Q: A proline sits in a target loop, beside a patch of small and hydrophobic strand residues. Which protein is this, and what faces it?

A: The target is ferrous iron transport protein A from Oscillospiraceae, and it faces an 82-residue minibinder. Every structure and outcome here is computed, with binding predicted from a model's rating of the interface rather than measured.

Q: These are the sequences, then.

Target: MSLISLNTLAVGEKAYVSKLGFGAKDRRRMQDIGLIDGTRVECLGKAISGDPAAYLIRGAVIALRSEDAAKIAVSKI

Starting binder: ENSIYLEALERAEENYKKIEDVEITEEELKELFPDEFAFFERFLKEGTGVLFFTRDKDGRLNLVAIRKINGKYYYTIFERIR

The two are predicted to dock like this:
Amino acid sequence: MSLISLNTLAVGEKAYVSKLGFGAKDRRRMQDIGLIDGTRVECLGKAISGDPAAYLIRGAVIALRSEDAAKIAVSKI
Amino acid sequence: ENSIYLEALERAEENYKKIEDVEITEEELKELFPDEFAFFERFLKEGTGVLFFTRDKDGRLNLVAIRKINGKYYYTIFERIR
């Protein structure tokens, strides 16, 4: 399996979180809401501009701007 | 008793403090998110919500929740407790 950036996950595709490329404070904030190694994510849709995108994460719909999603390394399923 | 996405909200409340939690109109929501409203509406069915990680002008990561309950919209701002 190879890692890709979450922002490149296409609508309907699923992945597992591998690594968060944020500084410590931002990483902790994302981890606090459940975005941790091994968490399953699914891309639910993207705005017309491509920013933000919505992801299904641990039962919640979480929208991320592309610049933030790009810092999340995932392994596509 | 509802199918809203409560697990993430419960986790947010454990680690974040609500600093604003208001009922807003559809027009107010469009004013807050003029480019994103139609996108959020795609995911806001009755009893559900969207969490949005956004950045302010200083680059600080903020968490907001947008929810639709009984045909009304709710806007919640979370501040990290630390």

Each step mutates the parent, the best binder so far. What does Ile4Gly/Gly47Asn/Phe52Tyr do?

A: It scores above the start and becomes the parent. In the binder's second strand, Tyr52 keeps the ring's contacts with target Pro52, Ala63 and Arg65 and adds a hydrogen bond to Arg65. Gly4 only grazes the target and Asn47 makes no lasting contact. The new hydroxyl may help, but it is not tested alone.

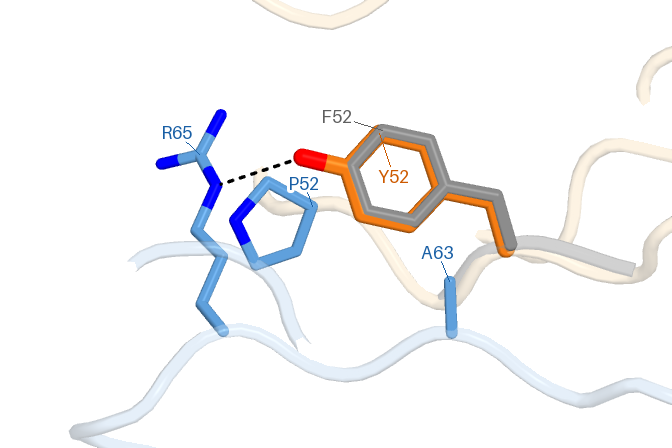
Phe52Tyr beside target Pro52, Ala63 and Arg65, with the old side chain gray, the new one orange and target residues blue. Dashes in these pictures mark polar contacts in a single prediction; some don't hold up in repeat predictions, and the text doesn't count them.

Q: What about Tyr5Glu/Phe53Leu?

A: The predicted effect is neutral, so the parent stays. Leu53 gives up target Arg29 and Ile62 but keeps Met30, Ile33, Leu64 and the backbone hydrogen bond to Ala63, suggesting this hydrophobic patch needs no ring. In the first helix, Glu5 gains a backbone bond to target Gly59.

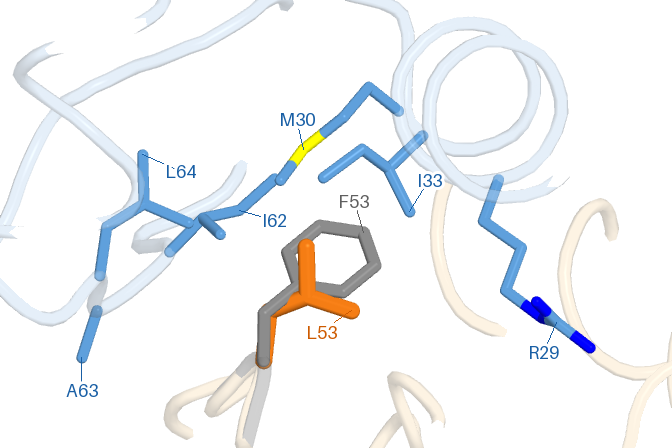
Phe53Leu near target Met30, Ile33 and Leu64.

Q: And Tyr16Asp/Phe78Ala/Arg80Asp?

A: This scores about level with the parent and is not kept. Asp16 loses the tyrosine's hold on target Arg29, while Ala78 gains a backbone bond to that residue. In the fourth strand, Asp80 removes a like-charge pairing with Arg29 and forms a salt bridge with target Lys25. Gains and losses may cancel.

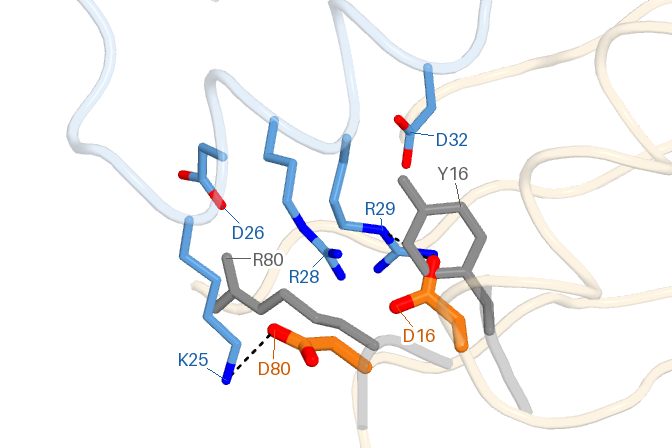
Arg80Asp and Tyr16Asp near target Lys25, Arg29 and Asp32.

Q: How does Phe39Tyr/Leu63Val fare?

A: It is a poorer predicted binder. In the third helix, Tyr39 still covers target Pro52 and its neighbors but loses Gly45, while Val63 meets target Ile33 as leucine does. The hydroxyl may suit that surface badly, though either mutation could be responsible.

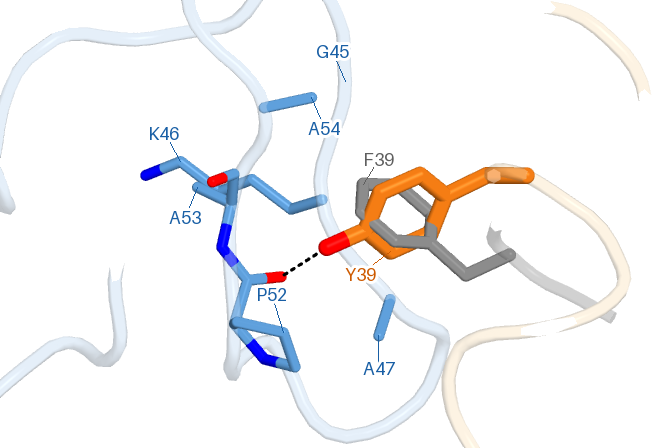
Phe39Tyr near target Gly45, Lys46 and Pro52.

Q: What comes of Phe39Leu/Gly49Ala/Phe53Leu/Arg60Glu?

A: The set is computed to be favorable and is carried forward. Where arginine has no stable partner, Glu60 in the third strand forms salt bridges with target Lys25 and Arg29. Leu39 retains the ring's contacts except target Ala47, Leu53 again nestles against target Met30, Ile33 and Leu64, and Ala49 only brushes target Val61. Charge matching is a plausible explanation, although no mutation is isolated.

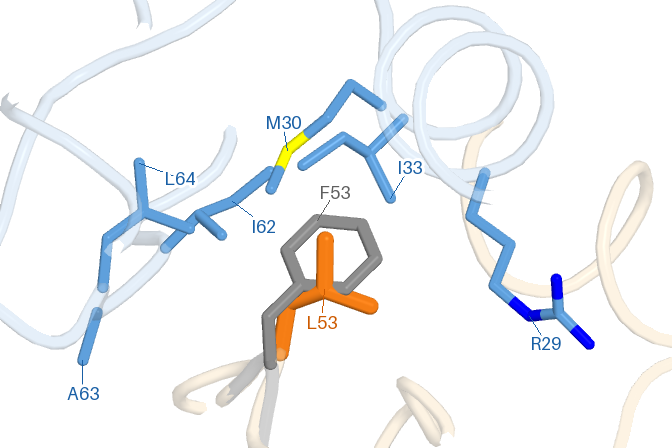
Phe53Leu beside target Met30, Ile33 and Leu64.

Q: What happens with Ala8Leu/Lys72Arg?

A: The predicted effect is positive, making this the new parent. Leu8 reaches from the first helix to target Ile33, which alanine does not, while position 72 stays clear of the target. Extra hydrophobic contact is the likelier cause. Binder Glu60 meanwhile loses its bridge to target Arg29.

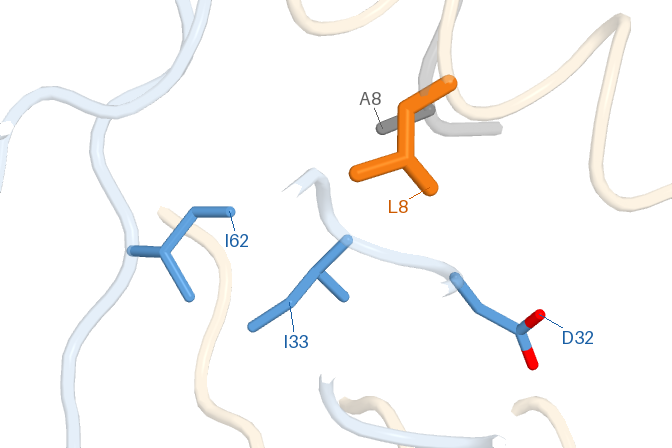
Ala8Leu near target Asp32, Ile33 and Ile62.

Q: And Arg55Asn/Leu63Val?

A: It scores far below the parent. Arg55, in the second strand, forms salt bridges with target Asp26 and Asp68; the shorter, neutral asparagine offers only a hydrogen bond to target Arg65. Val63 shifts from target Ile33 to Arg29. Leaving the acidic pair unmatched probably costs much, though valine may contribute.

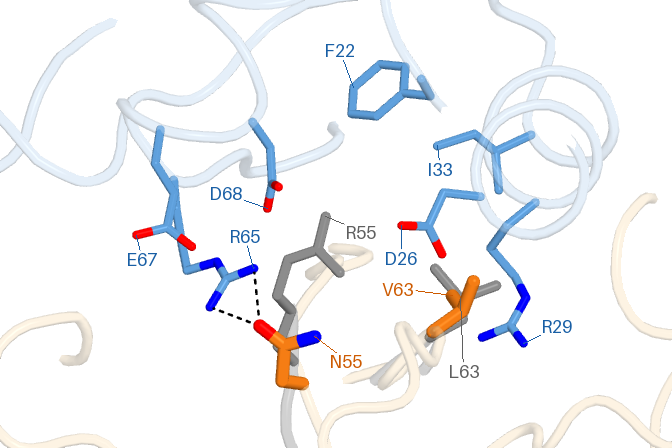
Arg55Asn and Leu63Val near target Asp26, Arg29, Ile33, Arg65 and Asp68.

Q: What does Tyr5Asn/Tyr16Ala/Leu39Ala do?

A: It is computed to be strongly unfavorable. Ala39 touches only target Ala47, abandoning the surface around Gly45 and Pro52, and Ala16 loses the tyrosine's hydrogen bond and packing with target Asp32. Asn5 gains a hydrogen bond to the backbone of target Val61, apparently too little to offset the lost bulk.

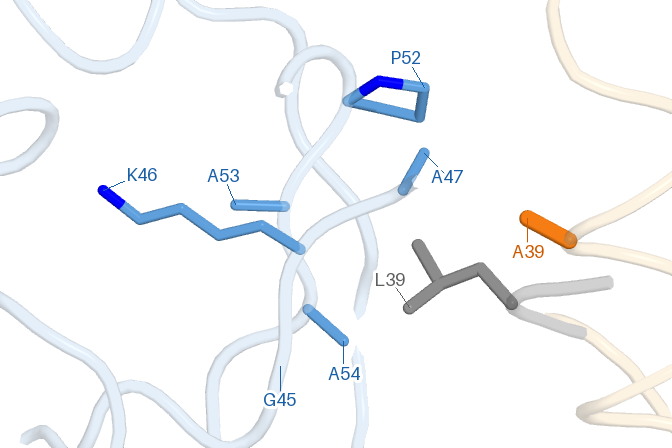
Leu39Ala near target Gly45, Ala47 and Pro52.

Q: How about Asn2Pro/Leu63Thr?

A: The predicted effect is negative. Near the binder's N-terminus, Pro2 loses a faint contact with target Gly59 and Ala60, and Thr63 trades a light touch on target Ile33 for one on Arg29. Such marginal contacts do not explain the drop well.

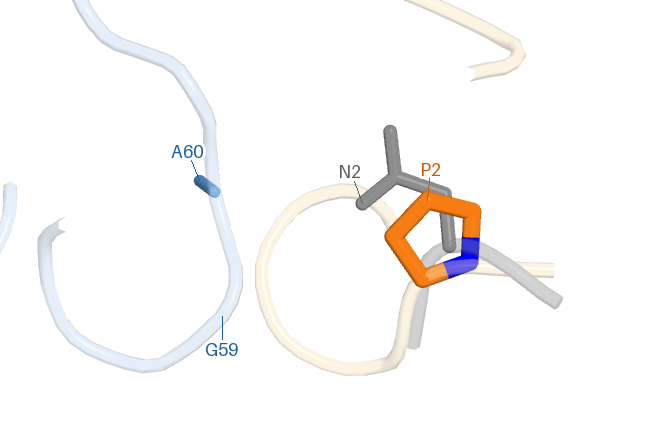
Asn2Pro near target Gly59 and Ala60.

Q: Where does Leu8Asn/Phe43Ala/Leu51Val/Arg82Asn land?

A: It scores below the parent. Polar Asn8 leaves target Ile33, and Ala43, in the third helix, loses target Leu44 and Ala54 and scarcely reaches Val61. Val51 preserves the backbone bonds to target Val61 and Ala63, while Asn82 drops one to target Arg29. Reduced hydrophobic packing is a reasonable suspect.

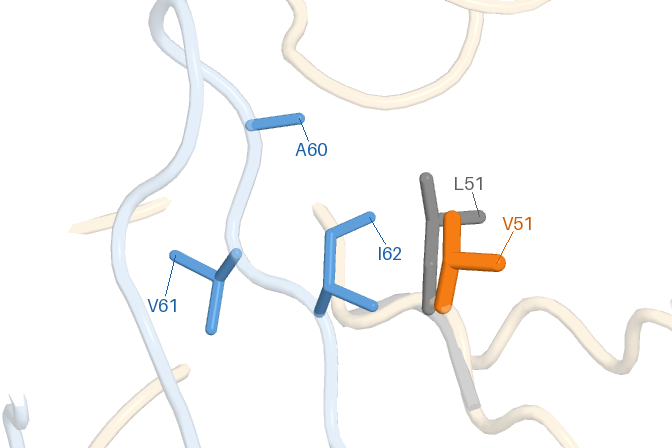
Leu51Val beside target Ala60, Val61 and Ile62.

Q: What follows from Tyr52Phe/Arg80Glu?

A: This is a much poorer predicted binder. Phe52 keeps target Ala63 but loses Pro52 and Arg65. Glu80 gives up arginine's salt bridge to target Asp32 and its packing against Arg28 and Arg29. Aspartate at 80 is tolerated in an earlier combination, where it reaches target Lys25, so negative charge alone is an incomplete explanation.

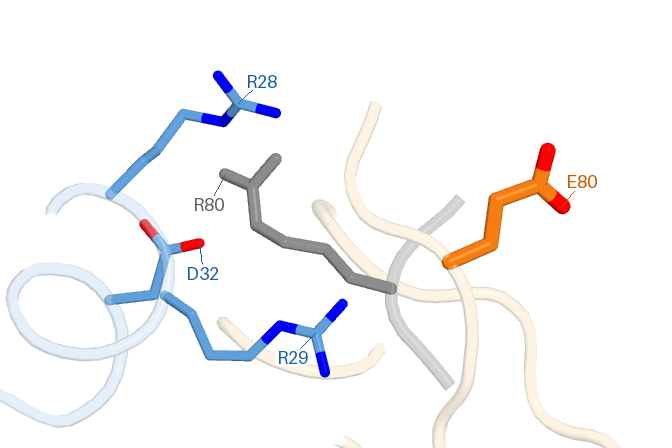
Arg80Glu near target Arg28, Arg29 and Asp32.

Q: And Arg82Gln?

A: Predicted binding is essentially unchanged, and the parent stays. The binder's terminal residue exchanges a backbone bond to target Arg29 for glancing contacts with Lys25 and Arg29, so that bond seems dispensable.

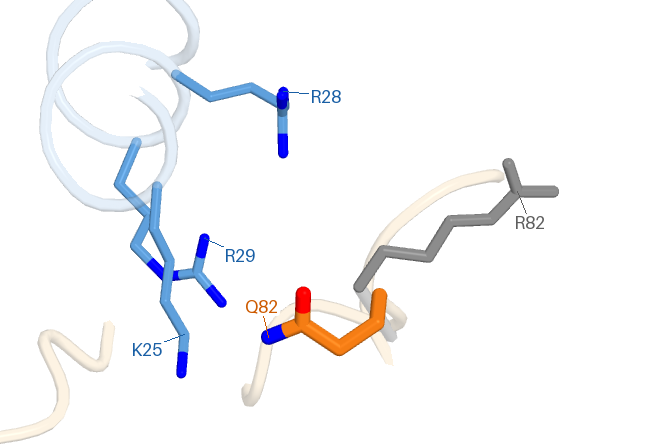
Arg82Gln near target Lys25, Arg28 and Arg29.

Q: What about Asp35Tyr/Glu36Asp/Leu39Arg/Tyr52Arg?

A: The predicted effect is strongly negative. The complex cannot be modelled reliably, so the new contacts are unknown. In the parent, Glu36, Leu39 and Tyr52 all rest against target Pro52, and Asp35 skims target Ala47. Arginines here might disrupt that packing and repel target Lys46 and Arg65.

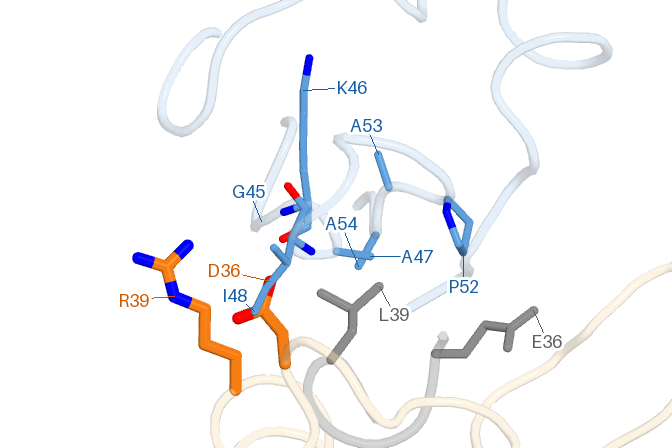
Leu39Arg and Glu36Asp near target Lys46 and Pro52, with the variant overlaid on the parent's pose.

Q: How does Arg42Asn/Phe43Leu/Leu51Ile/Leu63Asn do?

A: It is computed to be unfavorable. Asn42 loses arginine's hydrogen bond to the backbone of target Leu44, and Leu43 touches that residue but no longer Ala54 or Val61. Ile51 keeps the strand pairing and target Ile62, while Asn63 loses touch with the target. Several small losses may add up.

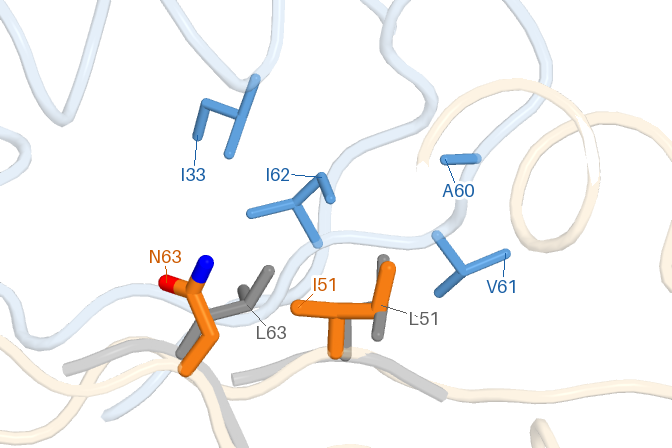
Leu51Ile and Leu63Asn near target Ile33, Val61 and Ile62.

Q: What does Ala12Ile bring?

A: It is a better predicted binder and becomes the parent. Unlike alanine, Ile12 reaches the target, though only grazing Asp32. Elsewhere, binder Glu7 gains a salt bridge with target Arg58, binder Arg11 leans against that arginine, and binder Leu63 settles onto target Ile33. The benefit may be indirect, through better seating of the first helix.

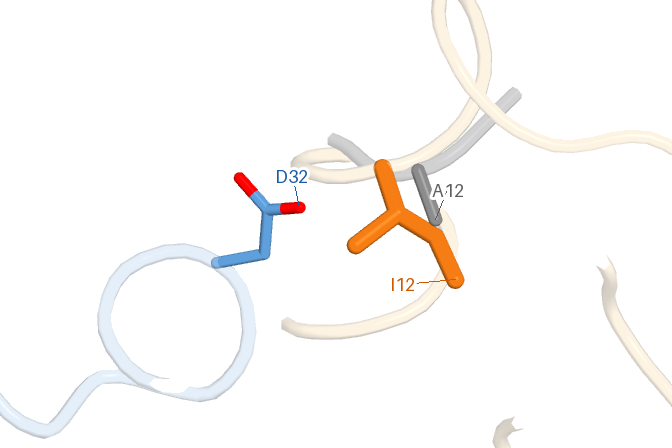
Ala12Ile beside target Asp32.

Q: And Phe43Leu?

A: It scores on a par with the parent and is not adopted. Leu43 keeps target Leu44 and Val61 but loses Gly45 and Ala54, and binder Leu39 shifts from target Pro52 toward Ala47. The ring appears replaceable, so this mutation alone probably does not explain the drop in the earlier set containing it.

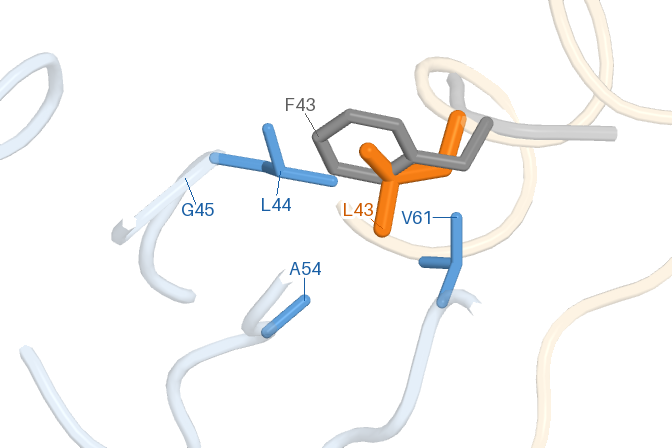
Phe43Leu near target Leu44, Gly45, Ala54 and Val61.

Q: Which design is best overall?

A: The Ala12Ile parent, which also carries Ile4Gly, Ala8Leu, Phe39Leu, Gly47Asn, Gly49Ala, Phe52Tyr, Phe53Leu, Arg60Glu and Lys72Arg. It scores far above the start, with a confidently predicted interface.

Final binder: ENSGYLELLERIEENYKKIEDVEITEEELKELFPDEFALFERFLKENTAVLYLTRDKDGELNLVAIRKINGRYYYTIFERIR

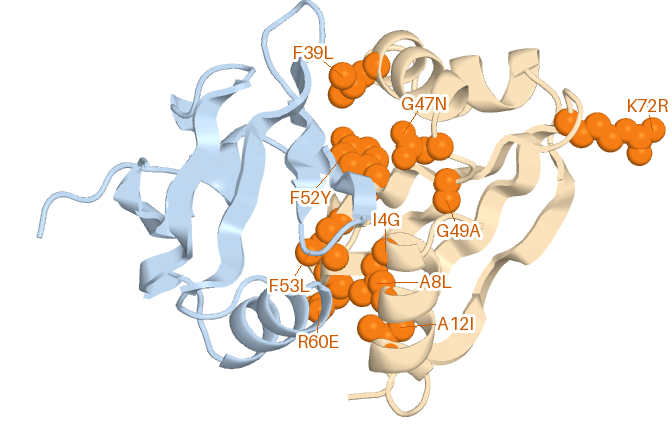
The final complex, with the target pale blue, the binder pale orange and side chains that differ from the start as orange spheres.

Q: So what does this target want from a binder?

A: The predictions favor a strand whose positions 51 and 53 pair through the backbone with target Val61 and Ala63, surrounded by hydrophobic side chains. On the binder, that means leucine at 39 and tyrosine at 52 around target Pro52, phenylalanine or leucine at 43 against target Leu44, and either at 53 against target Met30 and Leu64. Leucines at 8 and 63 meet target Ile33, with isoleucine favored at 12.

Around that core, the predictions favor matched charges: binder Arg55 for target Asp26 and Asp68, binder Glu60 for target Lys25, and binder Arg80, alongside Tyr16, for target Asp32.

They disfavor designs that remove Arg55, shrink 39 or 43 to alanine, put arginines at 39 and 52, combine Phe52 with Glu80, or place smaller or polar residues at 63. Most of this evidence comes from combined mutations, so the preferences at individual positions remain inferences.